# Substitutions in a minibinder against a DUF6284 family protein

The target was a DUF6284 family protein from Micromonosporaceae, possibly a single domain of it. Its site was a mostly helical surface where leucines, isoleucines and aromatic residues ran alongside acidic side chains.

Target sequence: MGKVPLHSLDLGQEPSINDLAAIEREWPLIEAELAVLDAEIALIYAADRGGPSPLDWRRLRRAEARVTRVAAELAARPVAWKAVA

Starting binder, 93 residues: SNQERMEELAERLEEQMEEVEELIEEAEANPDAPPEMLELMYSLREKMEQLFDIIVAKIEAGDDEGSAERVEQYAEMIEQMHRLIKTFARALQ

Co-folded model of the target and the binder:
Amino acid sequence: MGKVPLHSLDLGQEPSINDLAAIEREWPLIEAELAVLDAEIALIYAADRGGPSPLDWRRLRRAEARVTRVAAELAARPVAWKAVA
Amino acid sequence: SNQERMEELAERLEEQMEEVEELIEEAEANPDAPPEMLELMYSLREKMEQLFDIIVAKIEAGDDEGSAERVEQYAEMIEQMHRLIKTFARALQ
Repeated sequence: MGKVPLHSLDLGQEPSINDLAAIEREWPLIEAELAVLDAEIALIYAADRGGPSPLDWRRLRRAEARVTRVAAELAARPVAWKAVA
Repeated sequence: SNQERMEELAERLEEQMEEVEELIEEAEANPDAPPEMLELMYSLREKMEQLFDIIVAKIEAGDDEGSAERVEQYAEMIEQMHRLIKTFARALQ
């Protein structure tokens, strides 16, 4: 049985190695998702002030489009993760 | 009733926000936690608090069908942020 650490056999899928590195790789997607949440919160506040403007809705749509674009860009990256020590 | 459902949801959300405080405290104590991750956790906590305050205000203003639907929508946003914070916390373990 030689249980060689999965790092040496690395298939790019070991969860413990990739937890922080995976989050750092996905940092742009996380930031894009936060921008969607900001736009949604702005719409909620606008409802108290006469309702959302067309600009508020455009900002939400743009934030959602950015999430889609960033997600696609991340899916196109090689599976080689960005864990540079 | 819608009022009871909204109040039960608010109680669940309050528990999630208490958990978020605990997770942030654990991350602050962890020397391996990236400062950038802590900043994101703080930003998420702030957004969760903003939405929770809105939910509480709608519950206190009284129930109607439009308010219950909006409270549930806002709660889903809080739950999304809660799950992201838990993902960060899991990465530090």

All structures and binding effects here were computed, not measured.

The binder initially used helix 2 to cover the target from Trp27 to Tyr45. Helix 3 ran back alongside it, from target Ile44 to Asp19 and Leu20. Every substitution below was made in the binder, on the best design so far, called the baseline.

## Trial 1: Gln50→Trp, Ile54→Val

Gln50→Trp with Ile54→Val was predicted to destabilize the complex. On helix 2, Gln50 had grazed target Ile41 and Tyr45, while Ile54 rested against target Ile44 and Tyr45. Tryptophan may have crowded this patch while valine covered less of it, but the variant could not be placed reliably.

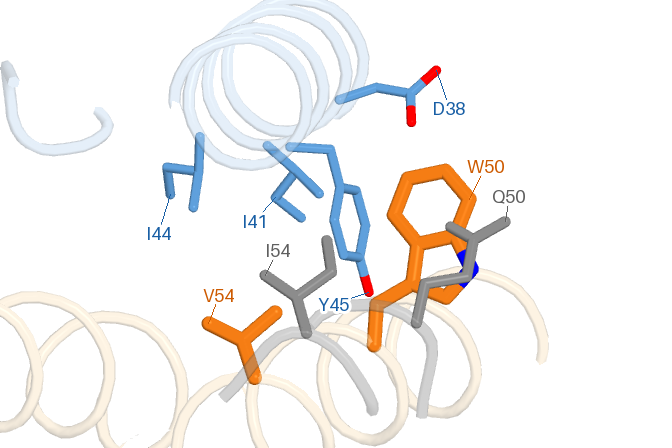
Gln50→Trp and Ile54→Val near target Ile41, Ile44 and Tyr45, with old side chains gray, new ones orange and target residues blue. Here and below, any dashes link polar atoms that lie close in one sampled model; the text goes by what most predictions agree on, which may be fewer bonds.

## Trial 2: Glu36→Asp, Leu51→Lys, Arg90→Gln, Leu92→Ile

Strong destabilization was predicted for Glu36→Asp, Leu51→Lys, Arg90→Gln and Leu92→Ile together. Binder Glu36 had leaned on target Trp27, and Leu51 on target Ile41; the other two made little or no contact. A charge beside that hydrophobic isoleucine was a plausible culprit, though no dependable pose emerged to show it.

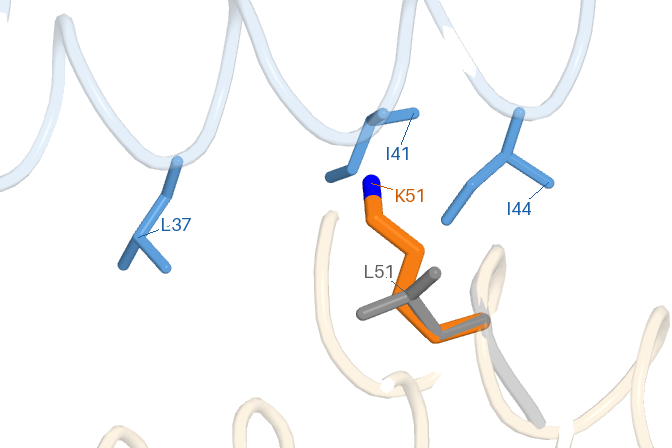
Leu51→Lys overlaid on the earlier pose, with target Leu37, Ile41 and Ile44.

## Trial 3: Leu44→Lys, Phe88→Met

Pairing Leu44→Lys with Phe88→Met was predicted to destabilize the complex severely. Leu44 on helix 2 had met target Leu34, and Phe88 on helix 3 had covered target Ile23 and Ile30. The new contacts were uncertain, but adding a charge and trading a ring for a flexible chain probably disturbed these nonpolar patches.

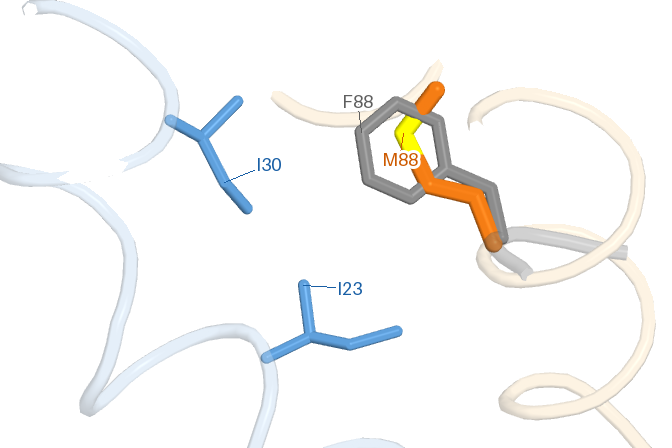
Phe88→Met superimposed on the earlier pose, beside target Ile23 and Ile30.

## Trial 4: Glu36→Pro, Leu84→Met, Arg90→Met, Leu92→Phe

The modelled complex became less stable with Glu36→Pro, Leu84→Met, Arg90→Met and Leu92→Phe. Only Glu36 had made substantial contact, with target Trp27; Leu84 and Leu92 merely brushed target Ile30 and Leu20, respectively. Proline might have altered the start of helix 2, but without a trustworthy pose the cause stayed open.

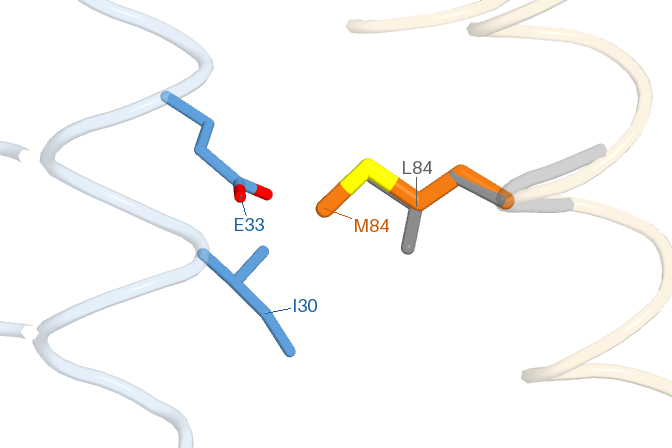
Leu84→Met overlaid on the earlier pose, near target Ile30 and Glu33.

## Trial 5: Arg12→Tyr, Glu39→Arg, Leu51→Pro, Glu76→Asp

Arg12→Tyr, Glu39→Arg, Leu51→Pro and Glu76→Asp were jointly predicted to destabilize the complex. Of the four original residues, only Leu51 had consistently touched the target, at Ile41. The variant's placement was uncertain. Proline lacks the backbone NH needed for helical hydrogen bonding, so it may have distorted helix 2.

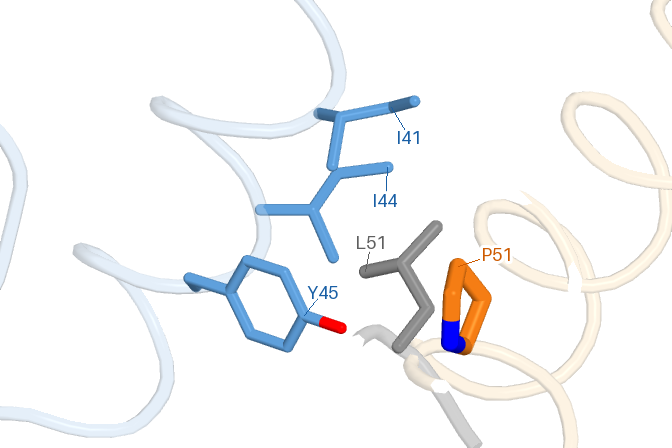
Leu51→Pro with target Ile41, Ile44 and Tyr45.

## Trial 6: Thr87→Tyr, Ala91→Trp

Introducing Thr87→Tyr and Ala91→Trp lowered the complex's predicted stability. Near the end of helix 3, Thr87 had skimmed target Ile23, and Ala91 had sat against target Asp19 and Leu20. Two large rings may not have fitted there, although no reliable arrangement was found to confirm crowding.

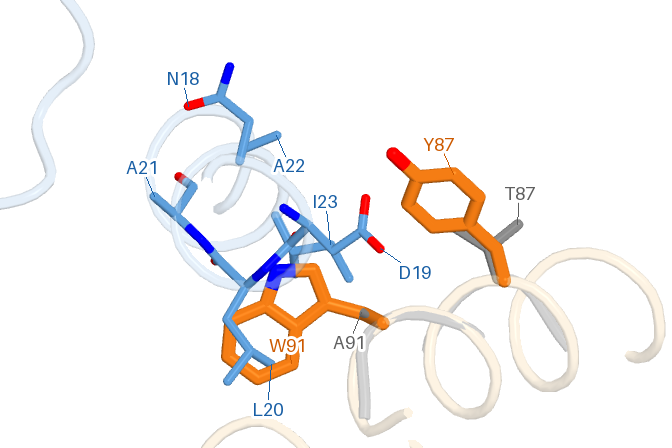
Thr87→Tyr and Ala91→Trp laid over the earlier pose, by target Asp19, Leu20 and Ile23.

## Trial 7: Leu51→Gly, Ala91→Val

The prediction for Leu51→Gly with Ala91→Val was a destabilized complex. Glycine removed the side chain that had met target Ile41, and it tends to loosen helices. Valine added branching where alanine had adjoined target Asp19 and Leu20. Either could have mattered, and the new geometry was unresolved.

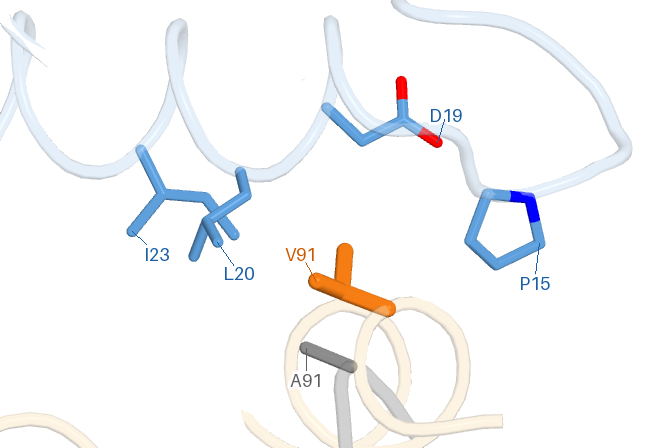
Ala91→Val among target Pro15, Asp19, Leu20 and Ile23.

## Trial 8: Glu36→Lys, Leu40→Phe

Glu36→Lys with Leu40→Phe was predicted to stabilize the complex strongly, and both entered the baseline. These helix 2 positions had each packed against target Trp27. Lys36 kept that contact and added a salt bridge to target Glu31, while Phe40 spread across target Trp27, Ile30, Glu31 and Leu34. Binder Lys47 also gained packing against its salt-bridge partner, target Asp38.

A positive charge probably suited the acidic surroundings, and the broad ring probably buried more nonpolar surface. Their separate contributions were not tested.

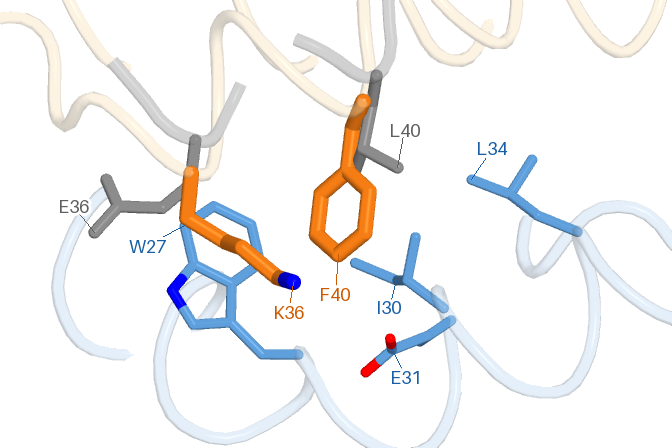
Leu40→Phe and Glu36→Lys with target Trp27, Ile30, Glu31 and Leu34.

## Trial 9: Ala33→Val, Ser43→Asn

A large loss of predicted stability followed Ala33→Val and Ser43→Asn. Binder position 33, in a loop, had no lasting target contact before or after. On helix 2, Ser43 had lightly touched target Leu34, whereas Asn43 found no steady partner. This small difference did not explain so large an effect.

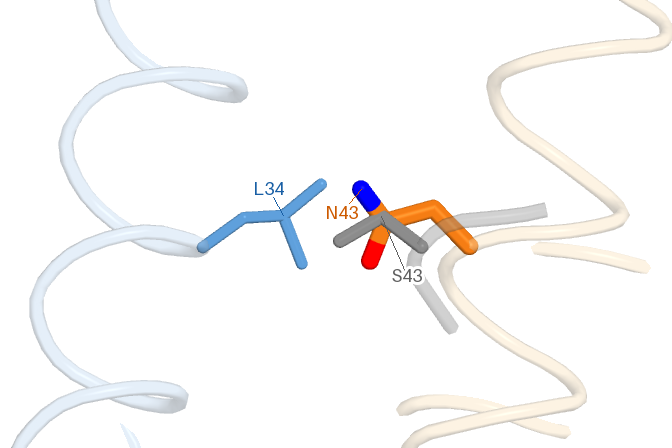
Ser43→Asn beside target Leu34.

## Trial 10: Ser43→Asn, Gln80→Arg

Combining Ser43→Asn with Gln80→Arg was predicted to destabilize the complex greatly. Asn43 grazed target Asp38 in place of Leu34. On helix 3, the baseline's Gln80 had packed against target Leu6, but Arg80 only brushed target Val4. Neither new side chain found a firm partner in this pose, which may have contributed.

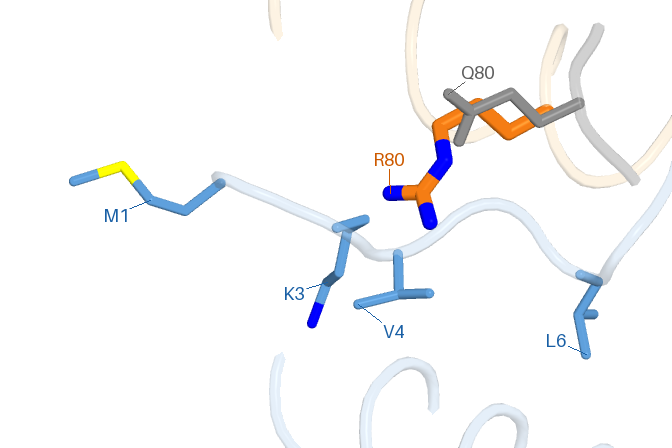
Gln80→Arg with target Met1, Lys3, Val4 and Leu6.

## Trial 11: Pro34→Ala, Lys36→Arg, Phe40→Tyr, Gln73→Ser

With Pro34→Ala, Lys36→Arg, Phe40→Tyr and Gln73→Ser, the complex was predicted to be far less stable. The binder shifted, and its positions 34 and 51 lost target Leu20 and Ile41, respectively. Arg36 stayed on target Trp27 without the bridge to Glu31. Tyr40 hydrogen-bonded to target Trp27 but no longer reached Ile30, and Ser73 lost a faint touch on target Met1. The new hydrogen bond apparently could not offset these losses.

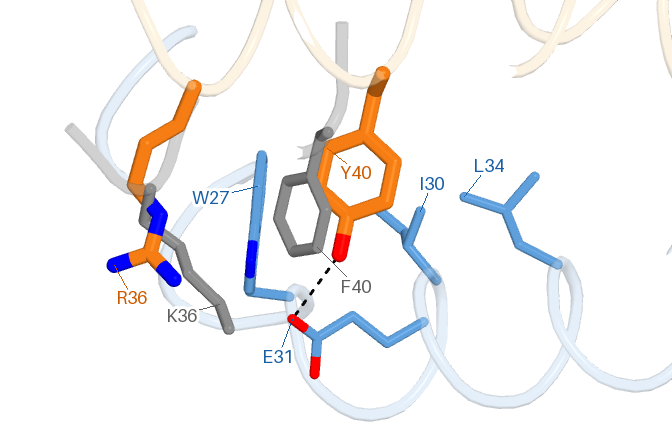
Phe40→Tyr and Lys36→Arg with target Trp27, Ile30, Glu31 and Leu34.

## Trial 12: Ser43→Asn, Arg70→Ala, Gln80→Arg, Ala91→Asn

Together, Ser43→Asn, Arg70→Ala, Gln80→Arg and Ala91→Asn were predicted to stabilize the complex, and all four were carried forward. In a shifted pose, Asn43 packed against target Leu34. Position 80 left target Leu6 to lie along Glu33, Val36 and Leu37, forming a salt bridge with Glu33. Asn91 exchanged alanine's contacts with target Asp19 and Leu20 for a hydrogen bond to Glu26. Position 70 had no steady contact either way.

Binder Pro34 moved from target Leu20 to Trp27, while binder Met37 and Gln73 gained target Ile30 and Ile44, respectively. Lys36 lost its bridge to target Glu31, and Gln50 its packing on target Tyr45.

Since Ser43→Asn and Gln80→Arg had fared badly as a pair, the reversal required Arg70→Ala, Ala91→Asn or both. Perhaps Asn91 favored a pose in which Arg80 could use both its charge and its long nonpolar stem.

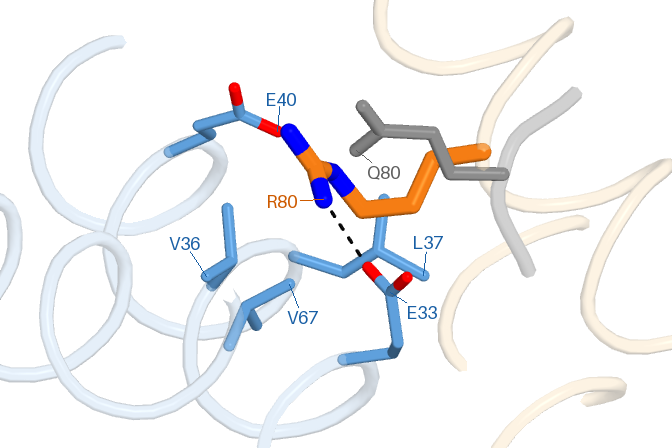
Gln80→Arg near target Glu33, Val36 and Leu37, with the old binder overlaid on the new pose.

## Trial 13: Arg80→Tyr, Arg83→Asp, Leu84→Arg, Phe88→Arg

Arg80→Tyr, Arg83→Asp, Leu84→Arg and Phe88→Arg were predicted to destabilize the complex sharply. In the baseline, both helix 3 arginines had formed salt bridges with target Glu33, while Leu84 and Phe88 shared target Ile30. No convincing pose remained. Likely causes included the missing bridges, an aspartate facing a glutamate, and charges placed over a hydrophobic patch.

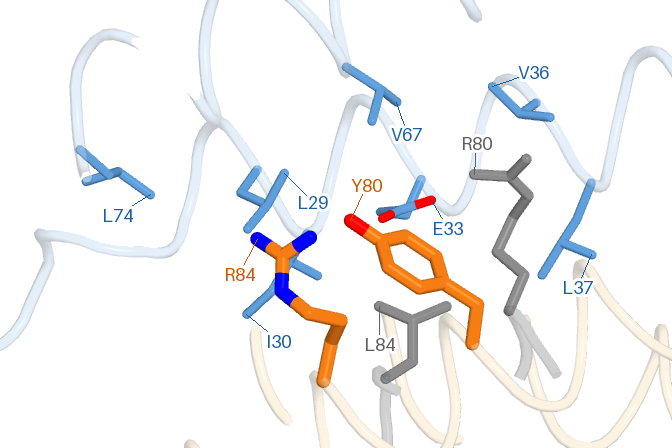
Leu84→Arg and Arg80→Tyr overlaid on the earlier pose, near target Ile30, Glu33, Val36 and Leu37.

## Trial 14: Asp32→Ser, Met37→Asn, Met77→Phe, Arg90→Lys

Predicted stability fell steeply with Asp32→Ser, Met37→Asn, Met77→Phe and Arg90→Lys. Binder Met37 had covered target Trp27 and Ile30, and Met77 had fitted among target Leu37, Glu40 and Ile44. Arg90 had paired with target Glu26, while loop residue Asp32 lacked a steady partner. Polar asparagine and rigid phenylalanine may have been poor replacements for flexible methionines, but their contacts could not be established.

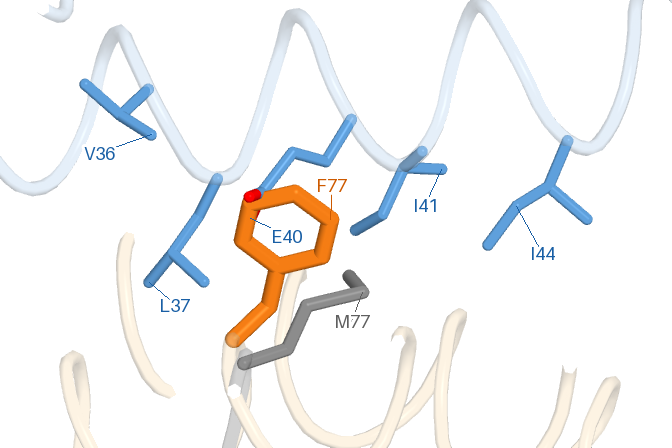
Met77→Phe superimposed on the earlier pose, with target Leu37, Glu40 and Ile44.

## Trial 15: Leu44→Ala, Glu76→Asp

Leu44→Ala plus Glu76→Asp was predicted to destabilize the complex heavily. Alanine removed most of the side chain that had met target Leu34, while aspartate retained the negative charge that had sat near target Glu40. The variant had no reliable placement. As in trial 3, losing the leucine was a reasonable suspect, although neither trial isolated it.

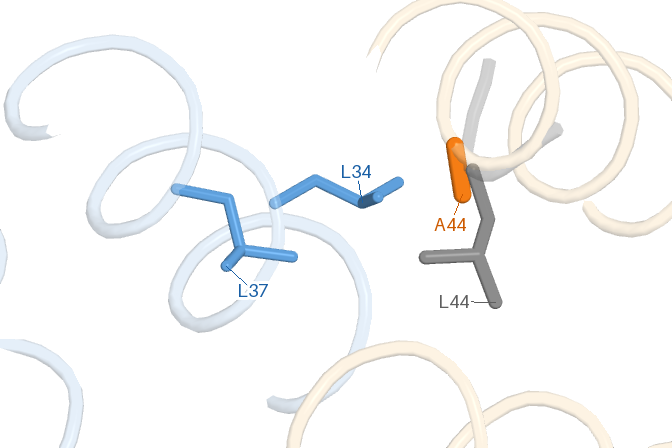
Leu44→Ala laid over the earlier pose, beside target Leu34 and Leu37.

## Trial 16: Lys36→Ser, Arg90→Ala

Destabilization was predicted for Lys36→Ser with Arg90→Ala. Ser36 still touched target Trp27, but Ala90 could not keep the salt bridge to target Glu26. Binder Met37 also lost target Ile30, and Thr87 lost target Glu26. Removing two positive charges probably reduced attraction to this acidic surface and loosened nearby packing.

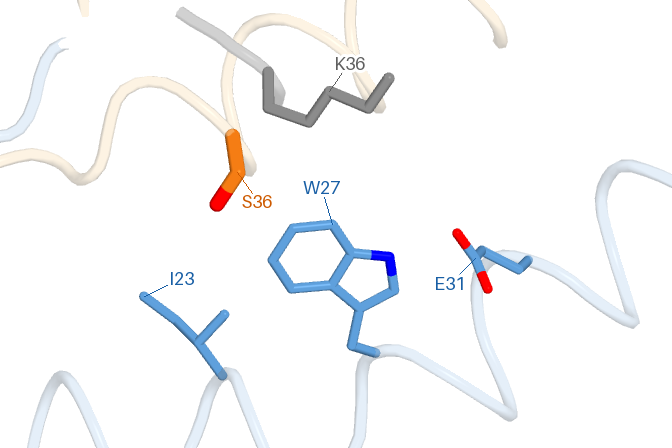
Lys36→Ser with target Ile23, Trp27 and Glu31.

## Trial 17: Pro34→Met, Ile54→Val

Pro34→Met and Ile54→Val left predicted stability essentially unchanged, so the baseline stayed. Loop residue Pro34 had rested on target Trp27, whereas Met34 only skimmed target Ile23. Val54 kept target Ile44 but lost Tyr45. These peripheral contacts seemed dispensable, hinting that tryptophan was the larger problem in trial 1, though the baselines differed.

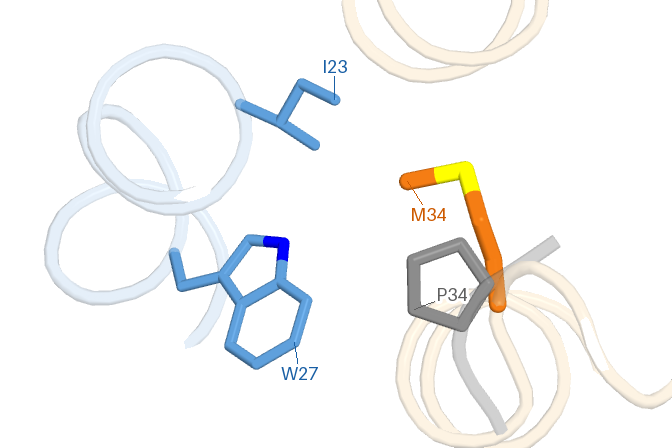
Pro34→Met near target Ile23 and Trp27.

## The final design

The best design came from trial 12: SNQERMEELAERLEEQMEEVEELIEEAEANPDAPPKMLEFMYNLREKMEQLFDIIVAKIEAGDDEGSAEAVEQYAEMIERMHRLIKTFARNLQ

It carried Glu36→Lys, Leu40→Phe, Ser43→Asn, Arg70→Ala, Gln80→Arg and Ala91→Asn. Its interface was modelled with confidence, and the complex was predicted to be far more stable than the starting one.

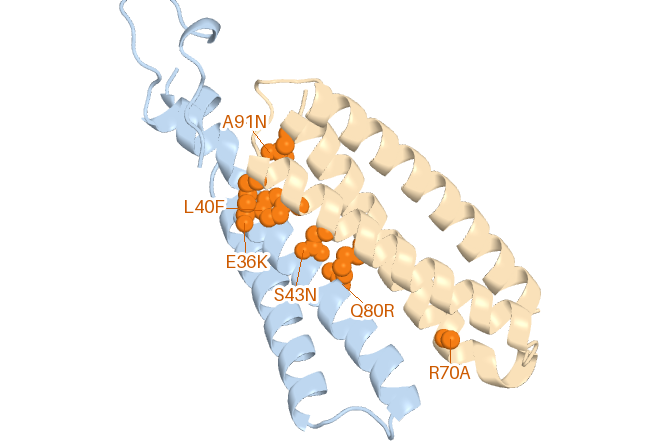
The whole final complex, with the target pale blue, the binder pale orange and side chains that differ from the start as orange spheres.

## What this target wants from a binder

The predictions favored hydrophobic coverage along the target helix. Binder Phe40 and Met37 covered target Trp27 and Ile30, with binder Leu84 and Phe88 also meeting that isoleucine. Binder Leu44 met target Leu34, Met77 and Met81 met target Leu37, and Ile54 and Tyr74 met target Ile44.

Around that strip, they favored positive or polar side chains facing the acids: Lys47 for target Asp38, Arg80 and Arg83 for target Glu33, and Arg90 and Asn91 for target Glu26. Binder Lys36 was favored alongside Phe40, whereas Asn43 and Arg80 were favored only in company with Ala70 and Asn91.

The predictions disfavored variants that put charges at binder positions 44, 51, 84 or 88, shortened Leu44, placed proline or glycine at 51, or added large rings at 87 and 91. Because every trial combined substitutions, these preferences remained inferences about individual positions.